# Minibinder against an HPt domain-containing protein from Noviherbaspirillum autotrophicum

## The starting design and how it sits

The target is an HPt domain-containing protein from Noviherbaspirillum autotrophicum. HPt domains are helical modules that relay phosphate groups in bacterial signalling. The binder is a 71-residue minibinder.

Target sequence: MREDSAPALGADAGACAEELDVVRGMFGAAFAELATLYRNDGMPRIESLRHAGAARDCAHVAKIAHALGGSSISIGASGLALLCKELELCAKAGELGDFGTRLAAIETEYGRISRKLQAMLQADTIDNGMTFKQQG

Starting binder sequence: SPKEYESEEEILEDFFETEAEDLLSFGPTPEEIKEVVRSLIAEIRRYTGVEIQEEVAQRFVIRKLAALYAQ

Here is the predicted structure of the unmutated complex.
Amino acid sequence: MREDSAPALGADAGACAEELDVVRGMFGAAFAELATLYRNDGMPRIESLRHAGAARDCAHVAKIAHALGGSSISIGASGLALLCKELELCAKAGELGDFGTRLAAIETEYGRISRKLQAMLQADTIDNGMTFKQQG
Amino acid sequence: SPKEYESEEEILEDFFETEAEDLLSFGPTPEEIKEVVRSLIAEIRRYTGVEIQEEVAQRFVIRKLAALYAQ
Repeated sequence: MREDSAPALGADAGACAEELDVVRGMFGAAFAELATLYRNDGMPRIESLRHAGAARDCAHVAKIAHALGGSSISIGASGLALLCKELELCAKAGELGDFGTRLAAIETEYGRISRKLQAMLQADTIDNGMTFKQQG
Repeated sequence: SPKEYESEEEILEDFFETEAEDLLSFGPTPEEIKEVVRSLIAEIRRYTGVEIQEEVAQRFVIRKLAALYAQ
């Protein structure tokens, strides 16, 4: 008899933003490369995830969720990493009944993280200037 | 085996393959990445006397990690 009415995913929104700032501090200028690679790889993975789930291709869903989860751990996006791990486990069990709901949660959280990373990258670029920087 | 190096990148490639690659698991935490970077710098200093700047080693390891995620 608890008042646990769906404490919602948003309960940790501030913690997620803090995690990205901690990782930025750990890597300094190298963070820009980590964040850029994360954003460039993540959008195609989410689109592939949508297609694999629509095809009920559990093996492919698990593989994509695994890759997105791993990169999310490395950037400090622990909430997204957990969502990906949960989807991976369901897919490995052959259970995609909640795929639509899980995908929507993943897309929402990825969008938030990607937007935060973009803002962090823009702040670094303005502060450091844009000429003669080592760029990939 | 003793080897003459023409660049820091060559040193990093050689030592990463022989000393650090097995330490870098799939999906490492930021702390685990920093540990791999620190170990790589320490081993290079120990065996060659070269001091690799932390940012240089970090960017190197990050690029290796991105290659793992692309597989």

All structures and outcomes on this page came from computation; nothing was measured at the bench, and whether any of these designs binds is unknown.

In the starting model, the binder used one loop and two helices. Its loop residues F26, P28 and T29 lay near the target's H66, A67, I73 and S74. On binder helix 2, P30, E31, I33 and K34 covered a greasy patch made by the target's V23, M26 and F27. On binder helix 3, E55, Q58, R59 and I62 ran along the target's A29, A30, E33 and L34, while R63 formed a salt bridge with the target's E33. Near the end of that helix, A66 lay against the target's L37, and Y69 made several hydrogen bonds around the target's R45, G70 and S74.

Each round below changed two positions in the working design. A pair was kept only if it improved the prediction, so every comparison is with the working design of that moment.

## Round 1: Q58→F + R59→L

These neighbouring mutations on binder helix 3 replaced two polar side chains with greasy ones. The pair came out far behind in the prediction, and the working design was unchanged. Q58 had rested on the target's F27 and R59 on its A30, and the replacements touched those same residues. Elsewhere, binder K34 lost its contact with F27. Giving up arginine's positive charge near the target's acidic E33 may have contributed, but the two mutations were not separated.

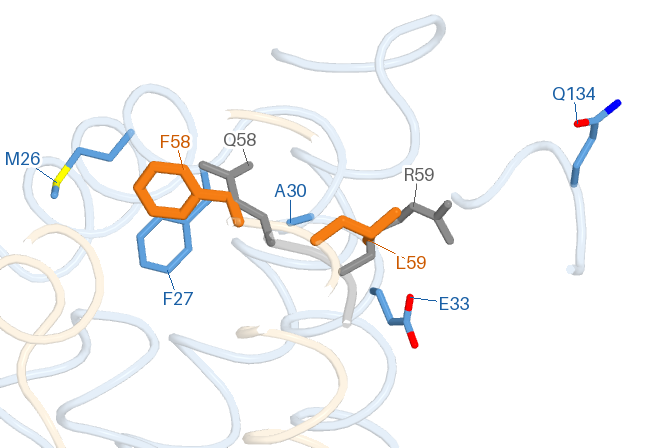
Close-up of Q58→F + R59→L, with the old side chains in gray, the new ones in orange and the target's residues, including M26, F27, A30 and E33, in blue. Dashes in these pictures mark polar contacts in a single prediction; the discussion ignores those that don't recur across predictions.

## Round 2: G27→D + P28→L

Both mutations sat in the binder loop that leads into helix 2. Computed binding went down, though not as steeply as in round 1, and neither was kept. G27 had made only slight contact with the target's G70, I73 and S74; D27 pressed against I73. L28 kept the hydrogen bond that the backbone at this position makes to the target's S74. R59 even gained a salt bridge with the target's E33, which evidently did not make up the difference. Glycine has no side chain, so one inference is that the loop has little room for one here.

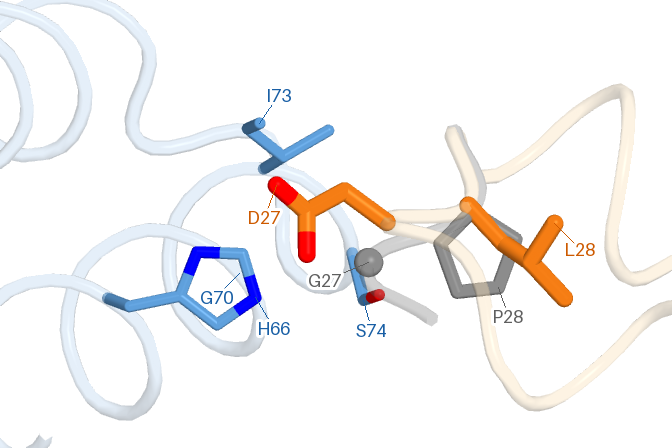
Close-up of G27→D + P28→L beside the target's H66, G70, I73 and S74.

## Round 3: G27→W + T29→L

This pair returned to the same loop, putting a large aromatic at position 27 and a greasy side chain at 29. It was predicted to be strongly damaging, so the working design stayed as it was. G27 had lightly touched the target's G70, I73 and S74, and T29 had rested on I73. The model could not place the mutated binder reliably, so no new contacts can be described. Tryptophan's bulk, where glycine had none, is a plausible reason.

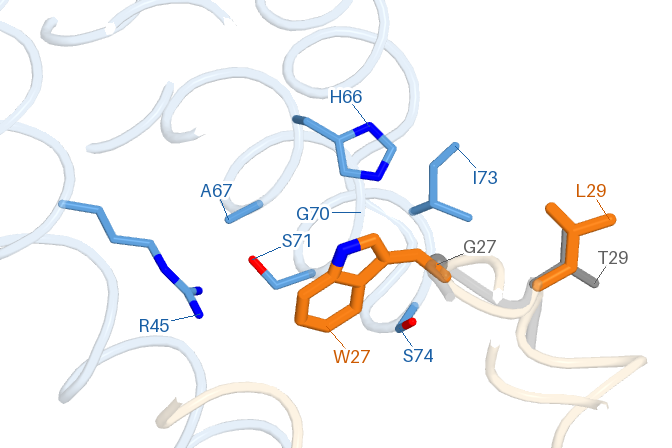
Close-up of G27→W + T29→L with the target's H66, G70, I73 and S74 among the residues drawn.

## Round 4: E55→Y + I62→T

Both positions lie on binder helix 3, on the face turned to the target. The predicted effect was strongly negative, and the pair was dropped. E55 had rested on the target's A29, while I62 had sat among A30, E33 and L34. With the mutations in place, the model gave no dependable position for the binder. Threonine is smaller and more polar than isoleucine, so it probably covered the nonpolar A30 and L34 less well; the share owed to E55→Y is unknown.

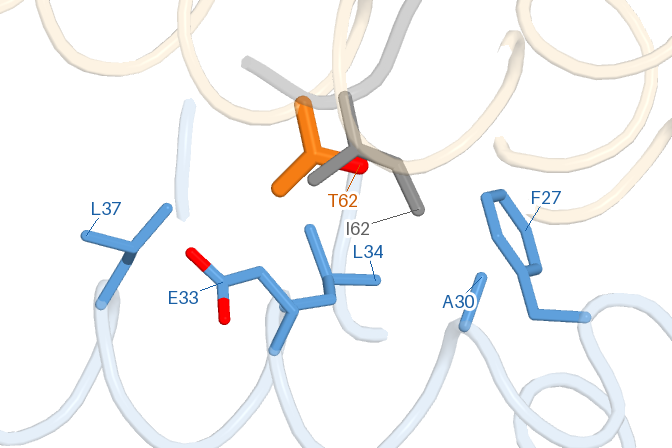
Close-up of I62→T with the target's F27, A30, E33, L34 and L37.

## Round 5: G27→I + I62→W

Here the loop glycine became a branched greasy residue, and the helix 3 isoleucine became a much larger aromatic. The pair fell far behind the working design in the prediction and was not kept. G27 had made only light contact, whereas I62 had packed against the target's A30, E33 and L34. Again, the binder's placement was too uncertain to read contacts from. Both changes added bulk at close-fitting places, which may be why the fit was lost.

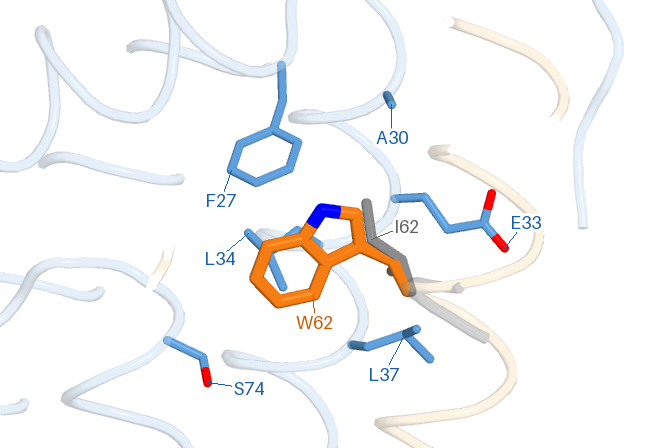
Close-up of I62→W, laid onto the earlier design's pose, near the target's F27, A30, E33 and L34.

## Round 6: E31→R + L65→Y

The first mutation reversed a charge on binder helix 2; the second put an aromatic on helix 3 at the edge of the interface. The pair came out behind in the prediction, by a moderate margin, and was left out. E31 had packed on the target's M26, but R31 only grazed it. L65 had lightly touched S74, and Y65 had no lasting contact with the target. Binder Y69 also lost its hydrogen bond to S74, and I62 its contact with E33. R59 gained a salt bridge with E33, yet the overall prediction still fell, most likely because of the contacts lost around it.

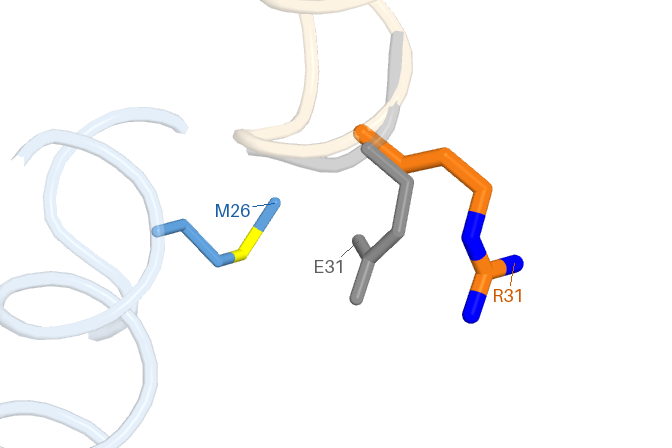
Close-up of E31→R beside the target's M26.

## Round 7: K34→R + Y69→K

One mutation swapped a positive residue for another on binder helix 2; the other replaced a tyrosine near the end of helix 3 with lysine. Computed binding dropped sharply, and the working design stood. R34 still lay on the target's M26 and F27 but lost the hydrogen bond that K34's side chain had made to M26's backbone. Y69 had packed on the target's G70 and S71 and bonded to G70's backbone and to S74. K69 kept only its own backbone's hydrogen bond to R45. Placing a positive lysine near the positive R45 was probably unfavourable.

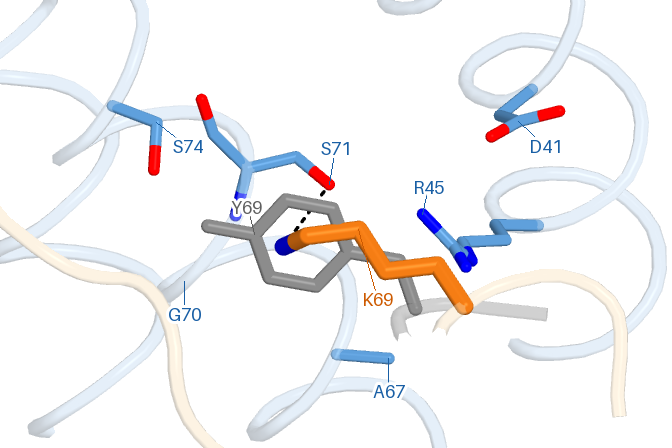
Close-up of Y69→K with the target's D41, R45, G70, S71 and S74 among the residues drawn.

## Round 8: F26→Y + R59→M

This round added a hydroxyl to the loop phenylalanine and swapped the helix 3 arginine for uncharged methionine. The pair was predicted to be severely damaging, so neither mutation went forward. F26 had rested on the target's H66 and A67; Y26 kept only H66. M59 actually touched more of the target than R59 had, reaching A29, A30 and E33, while binder E55 lost A29. More contact did not mean a better prediction. Methionine cannot offer a positive charge to acidic E33, which may be part of the reason.

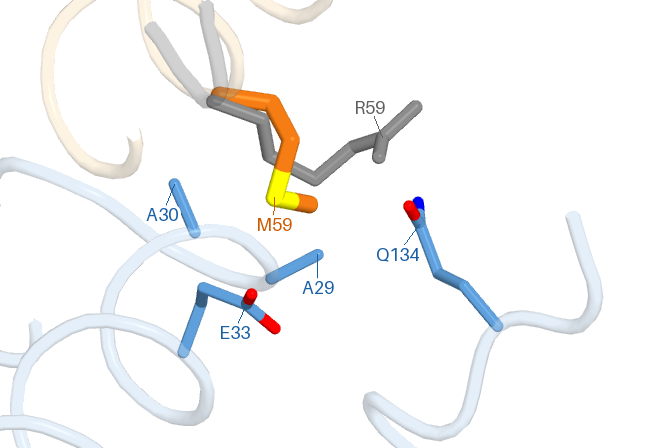
Close-up of R59→M near the target's A29, A30 and E33.

## Round 9: G27→A + A66→D

The loop glycine gained the smallest possible side chain, and a small nonpolar residue on helix 3 became acidic. The predicted effect was strongly negative, and the pair was set aside. A27 now met the target's A81, a residue outside the original contact area, which suggests the binder had shifted. A66 had packed on the target's L37, whereas D66 made only light contact with G70 and S74. R63 also lost its packing on E33. Trading a nonpolar contact with leucine for a charge is a likely cost.

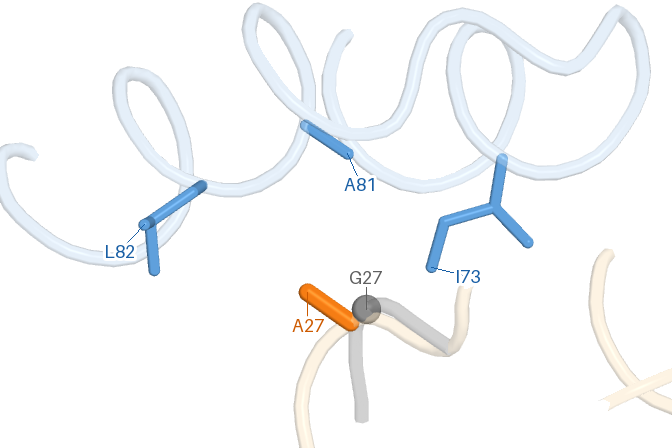
Close-up of G27→A, with the old binder laid onto the new pose, near the target's I73, A81 and L82.

## Round 10: Q58→D + Y69→N

Both mutations were on binder helix 3: an acid replaced glutamine in the middle, and a small amide replaced tyrosine near the end. The pair came out ahead in the prediction and became the working design. D58 kept the target's F27 and added A30. N69 held on to its backbone hydrogen bond to R45 but lost all of Y69's side-chain contacts with G70, S71 and S74. R59 gained a salt bridge with E33, a favourable pairing of opposite charges. That same gain appeared in rounds 2 and 6, where the prediction fell, so it cannot be the whole explanation, and the contacts do not show which mutation helped.

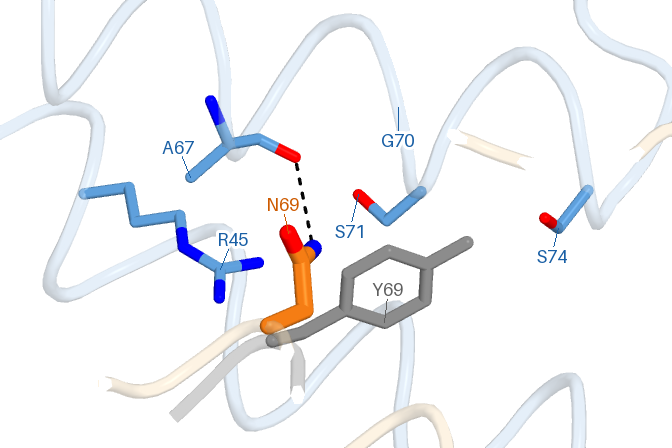
Close-up of Y69→N with the target's R45, G70, S71 and S74 among the residues drawn.

## Round 11: R59→A + R63→E

Starting from the D58 and N69 design, this pair changed both arginines that face the target's E33. Computed binding fell steeply, and both arginines were retained. Each had packed on E33 and formed a salt bridge with it, and R59 had also covered A30. The mutated binder had no trustworthy placement. The inference is simple here: alanine removed one positive charge, and glutamate set a second negative charge against an acidic residue.

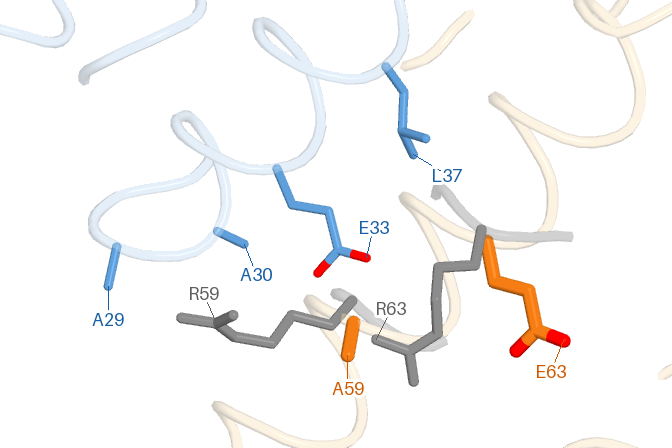
Close-up of R59→A + R63→E, laid onto the earlier design's pose, near the target's A29, A30, E33 and L37.

## Round 12: I33→Y + N69→L

A helix 2 isoleucine became a larger aromatic, and the newly introduced asparagine became greasy leucine. This pair was far behind in the prediction, and the working design did not change. I33 had packed on the target's F27 and S74, and N69's backbone had been bonded to R45. The model offered no firm position for the new version. Leucine is a poor match for the polar surroundings of position 69, and tyrosine may be too large at 33, but the two effects cannot be told apart.

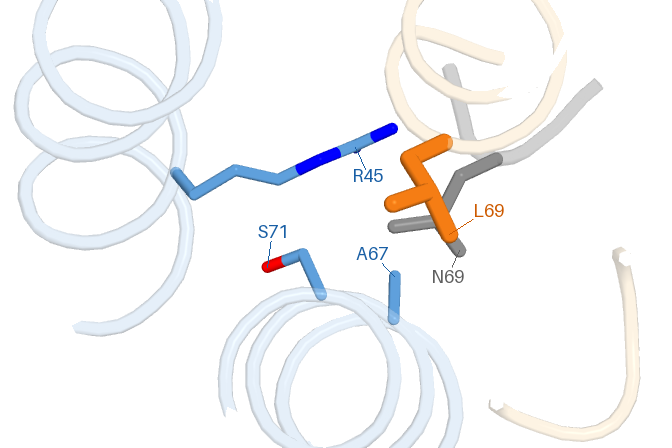
Close-up of N69→L with the target's R45, A67 and S71.

## Round 13: P30→L + R59→L

The first mutation replaced the proline at the start of binder helix 2; the second tried leucine at position 59 again, with a new partner. The pair was predicted to be highly damaging and was rejected. P30 had lain against the target's V23, M26 and S74, while R59 had held its salt bridge with E33. No reliable new pose emerged. Losing that salt bridge is a probable factor, since leucine has no charge to replace it.

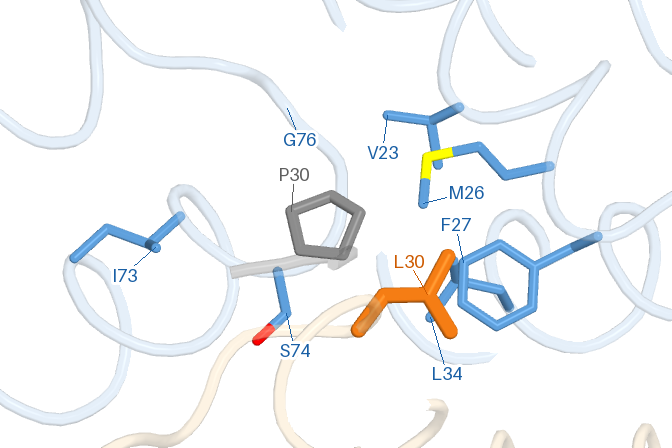
Close-up of P30→L, laid onto the earlier design's pose, with the target's V23, M26, F27 and S74 among the residues drawn.

## Round 14: E55→H + A70→L

Both positions were on helix 3, one near its start and the other near the binder's C-terminus. The predicted effect was strongly negative, and the pair was not adopted. E55 had packed on the target's A29, and A70 had just reached R45. The model could not settle on a position for the binder, so the contacts leave the reason open. Histidine did remove glutamate's negative charge, as tyrosine had in round 4.

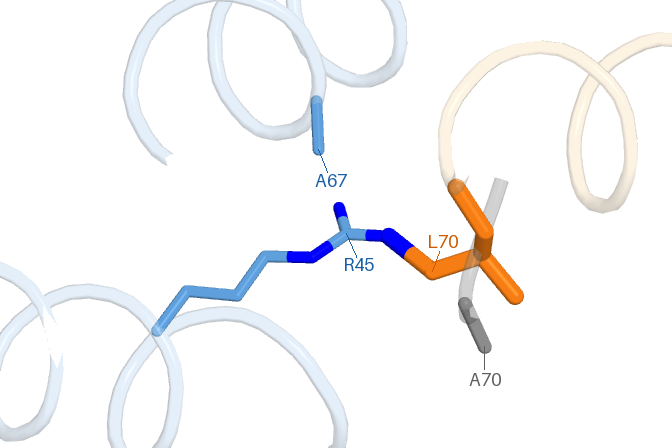
Close-up of A70→L with the target's R45 and A67.

## Round 15: P30→S + K34→S

Two helix 2 residues were cut down to small, polar serines. Computed binding went down by a large margin, and neither serine was kept. P30 had covered the target's V23, M26 and S74, and K34 had lain on F27. In the new model, the binder had moved to another part of the target: S30 bonded to the target's E88 and touched L89, and S34 bonded to K85. Serine offers little nonpolar surface, so the original greasy patch probably lost some of its hold.

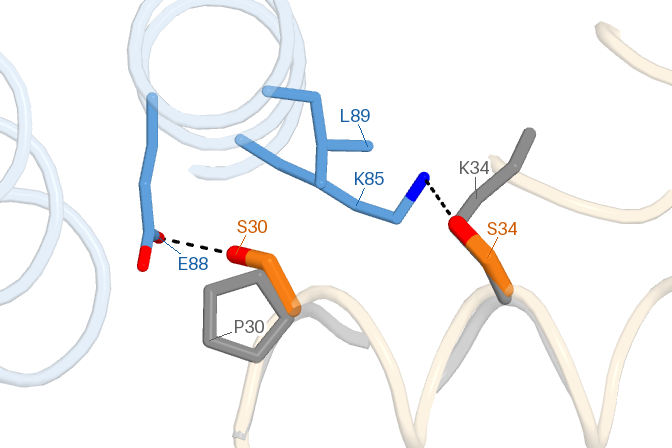
Close-up of P30→S + K34→S, with the old binder laid onto the new pose, near the target's K85, E88 and L89.

## Round 16: P30→Q + E55→V

This time the proline gave way to a longer polar side chain, and the helix 3 glutamate to a small greasy one. The pair came out far behind in the prediction, so P30 and E55 remained. Q30 still packed on the target's V23 and M26 but lost S74, and V55 still touched A29. Most of the local contacts survived, so they explain little of the size of the drop. Glutamine, like the leucine and serine tried before it, lacks proline's rigid ring, which may matter here.

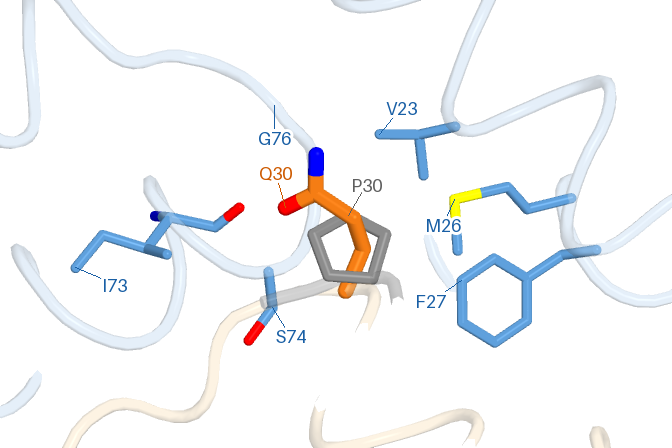
Close-up of P30→Q with the target's V23, M26, I73 and S74 among the residues drawn.

## Round 17: I41→R + L65→V

A greasy helix 2 residue away from the target became positively charged, and a helix 3 leucine was trimmed to valine. The predicted effect was positive, and the pair joined the working design. Binder position 41 had no lasting target contact before or after; V65 now just touched the target's S74. The larger change was at N69, whose side chain bonded to G70's backbone and packed on G70 and S71, though its backbone lost the bond to R45. A66 also let go of L37. The smaller valine may have eased the helix into place, but the contacts do not settle which mutation was responsible.

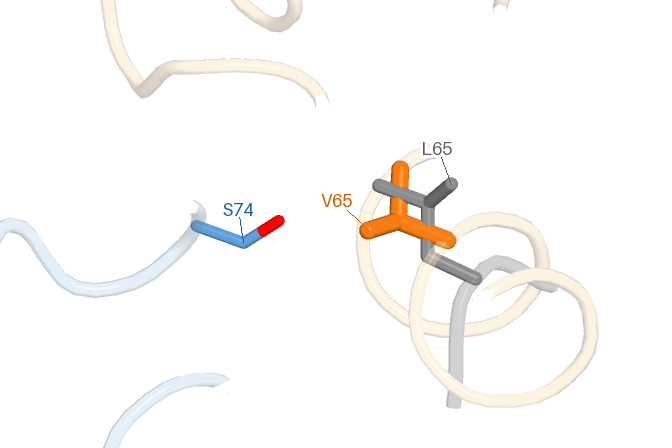
Close-up of L65→V beside the target's S74.

## Round 18: D58→L + A70→Y

With R41 and V65 now in place, this pair put a greasy residue at 58 and a large aromatic at 70. It was behind in the prediction, by a moderate margin, and was turned down. L58 covered the same target residues as D58, F27 and A30. Y70 gained a hydrogen bond to the target's D41, but N69 lost its side-chain bonds to G70's backbone and to S74. Losing those polar contacts probably outweighed the new one.

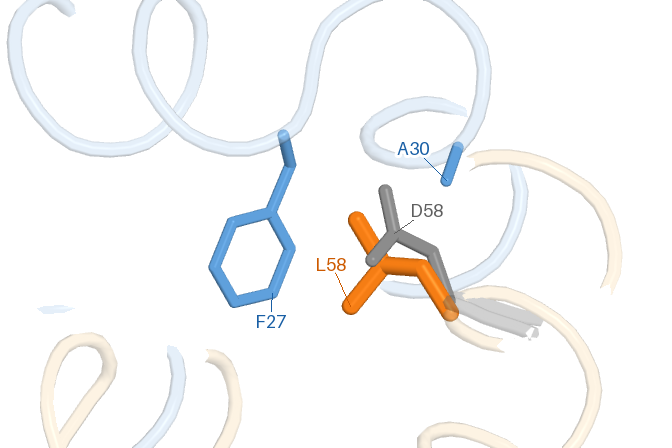
Close-up of D58→L with the target's F27 and A30.

## Round 19: P30→Q + I33→N

Both mutations placed polar side chains on the part of helix 2 that faces the greasy patch. The pair was predicted to be badly damaging, and the working design was left alone. Q30 kept the target's V23 and gained a side-chain bond to S74's backbone but lost M26. I33 had packed on F27, which N33 scarcely reached. Polar asparagine is a poor partner for an aromatic ring, a likely part of the loss.

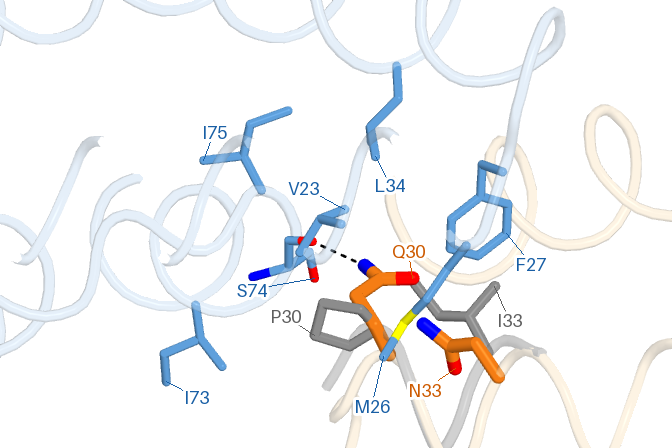
Close-up of P30→Q + I33→N with the target's V23, M26, F27 and S74 among the residues drawn.

## The final design

The best design of the run was the one carried out of round 17, with Q58→D, Y69→N, I41→R and L65→V. It was predicted to bind far better than the starting design, and its modelled interface was confident.

Final binder sequence: SPKEYESEEEILEDFFETEAEDLLSFGPTPEEIKEVVRSLRAEIRRYTGVEIQEEVADRFVIRKVAALNAQ

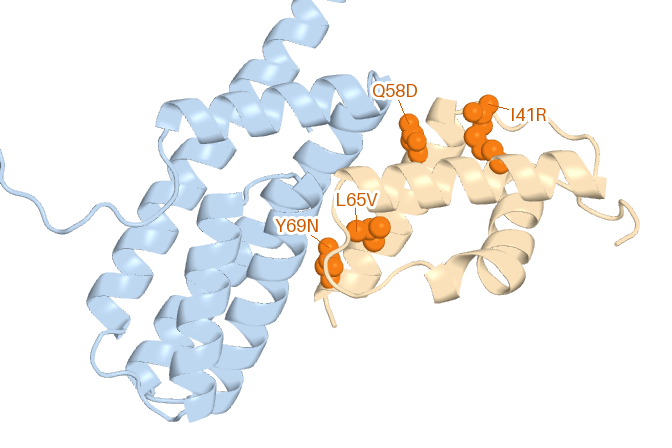
The whole final complex, with the target in pale blue, the binder in pale orange and the side chains that differ from the start as orange spheres.

## What this target wants from a binder

Almost every mutation was tested with a partner, so these lessons are what the predictions favored, not proven rules for single positions.

The greasy patch of the target's V23, M26 and F27 favored P30 and I33 on binder helix 2. Leucine, serine and glutamine at 30 all lost heavily, as did tyrosine and asparagine at 33. K34 bonded to M26's backbone and packed beside it; arginine and serine there both came out far behind.

The target's acidic E33 called for positive charge. R59 and R63 supplied it in the final model, and every pair that removed R59's charge fell far behind. Between them, I62 filled the space by A30 and L34, where smaller threonine and larger tryptophan were both in losing pairs. E55, beside A29, was also best left alone, although the contacts do not say why.

Near the target's G70, S71 and S74, a small, neutral, polar side chain did best: N69 was in the winning design, while lysine and leucine were in pairs that lost badly. Aspartate at 58 was favored in its pair, whereas phenylalanine and leucine there were in losing ones. Position 65 appeared to prefer modest size, with valine in a winning pair and tyrosine in a losing one. Arginine at 41, away from the target, was at least compatible with a gain.

In the loop, G27 was best kept as glycine: aspartate, tryptophan, isoleucine and alanine all belonged to losing pairs. The broader cautions are to avoid bulk where the fit is close, polar groups against the greasy patch, and negative charge facing E33. Contact counts alone are a poor guide, since some losing pairs gained contacts and one winning pair gave several up.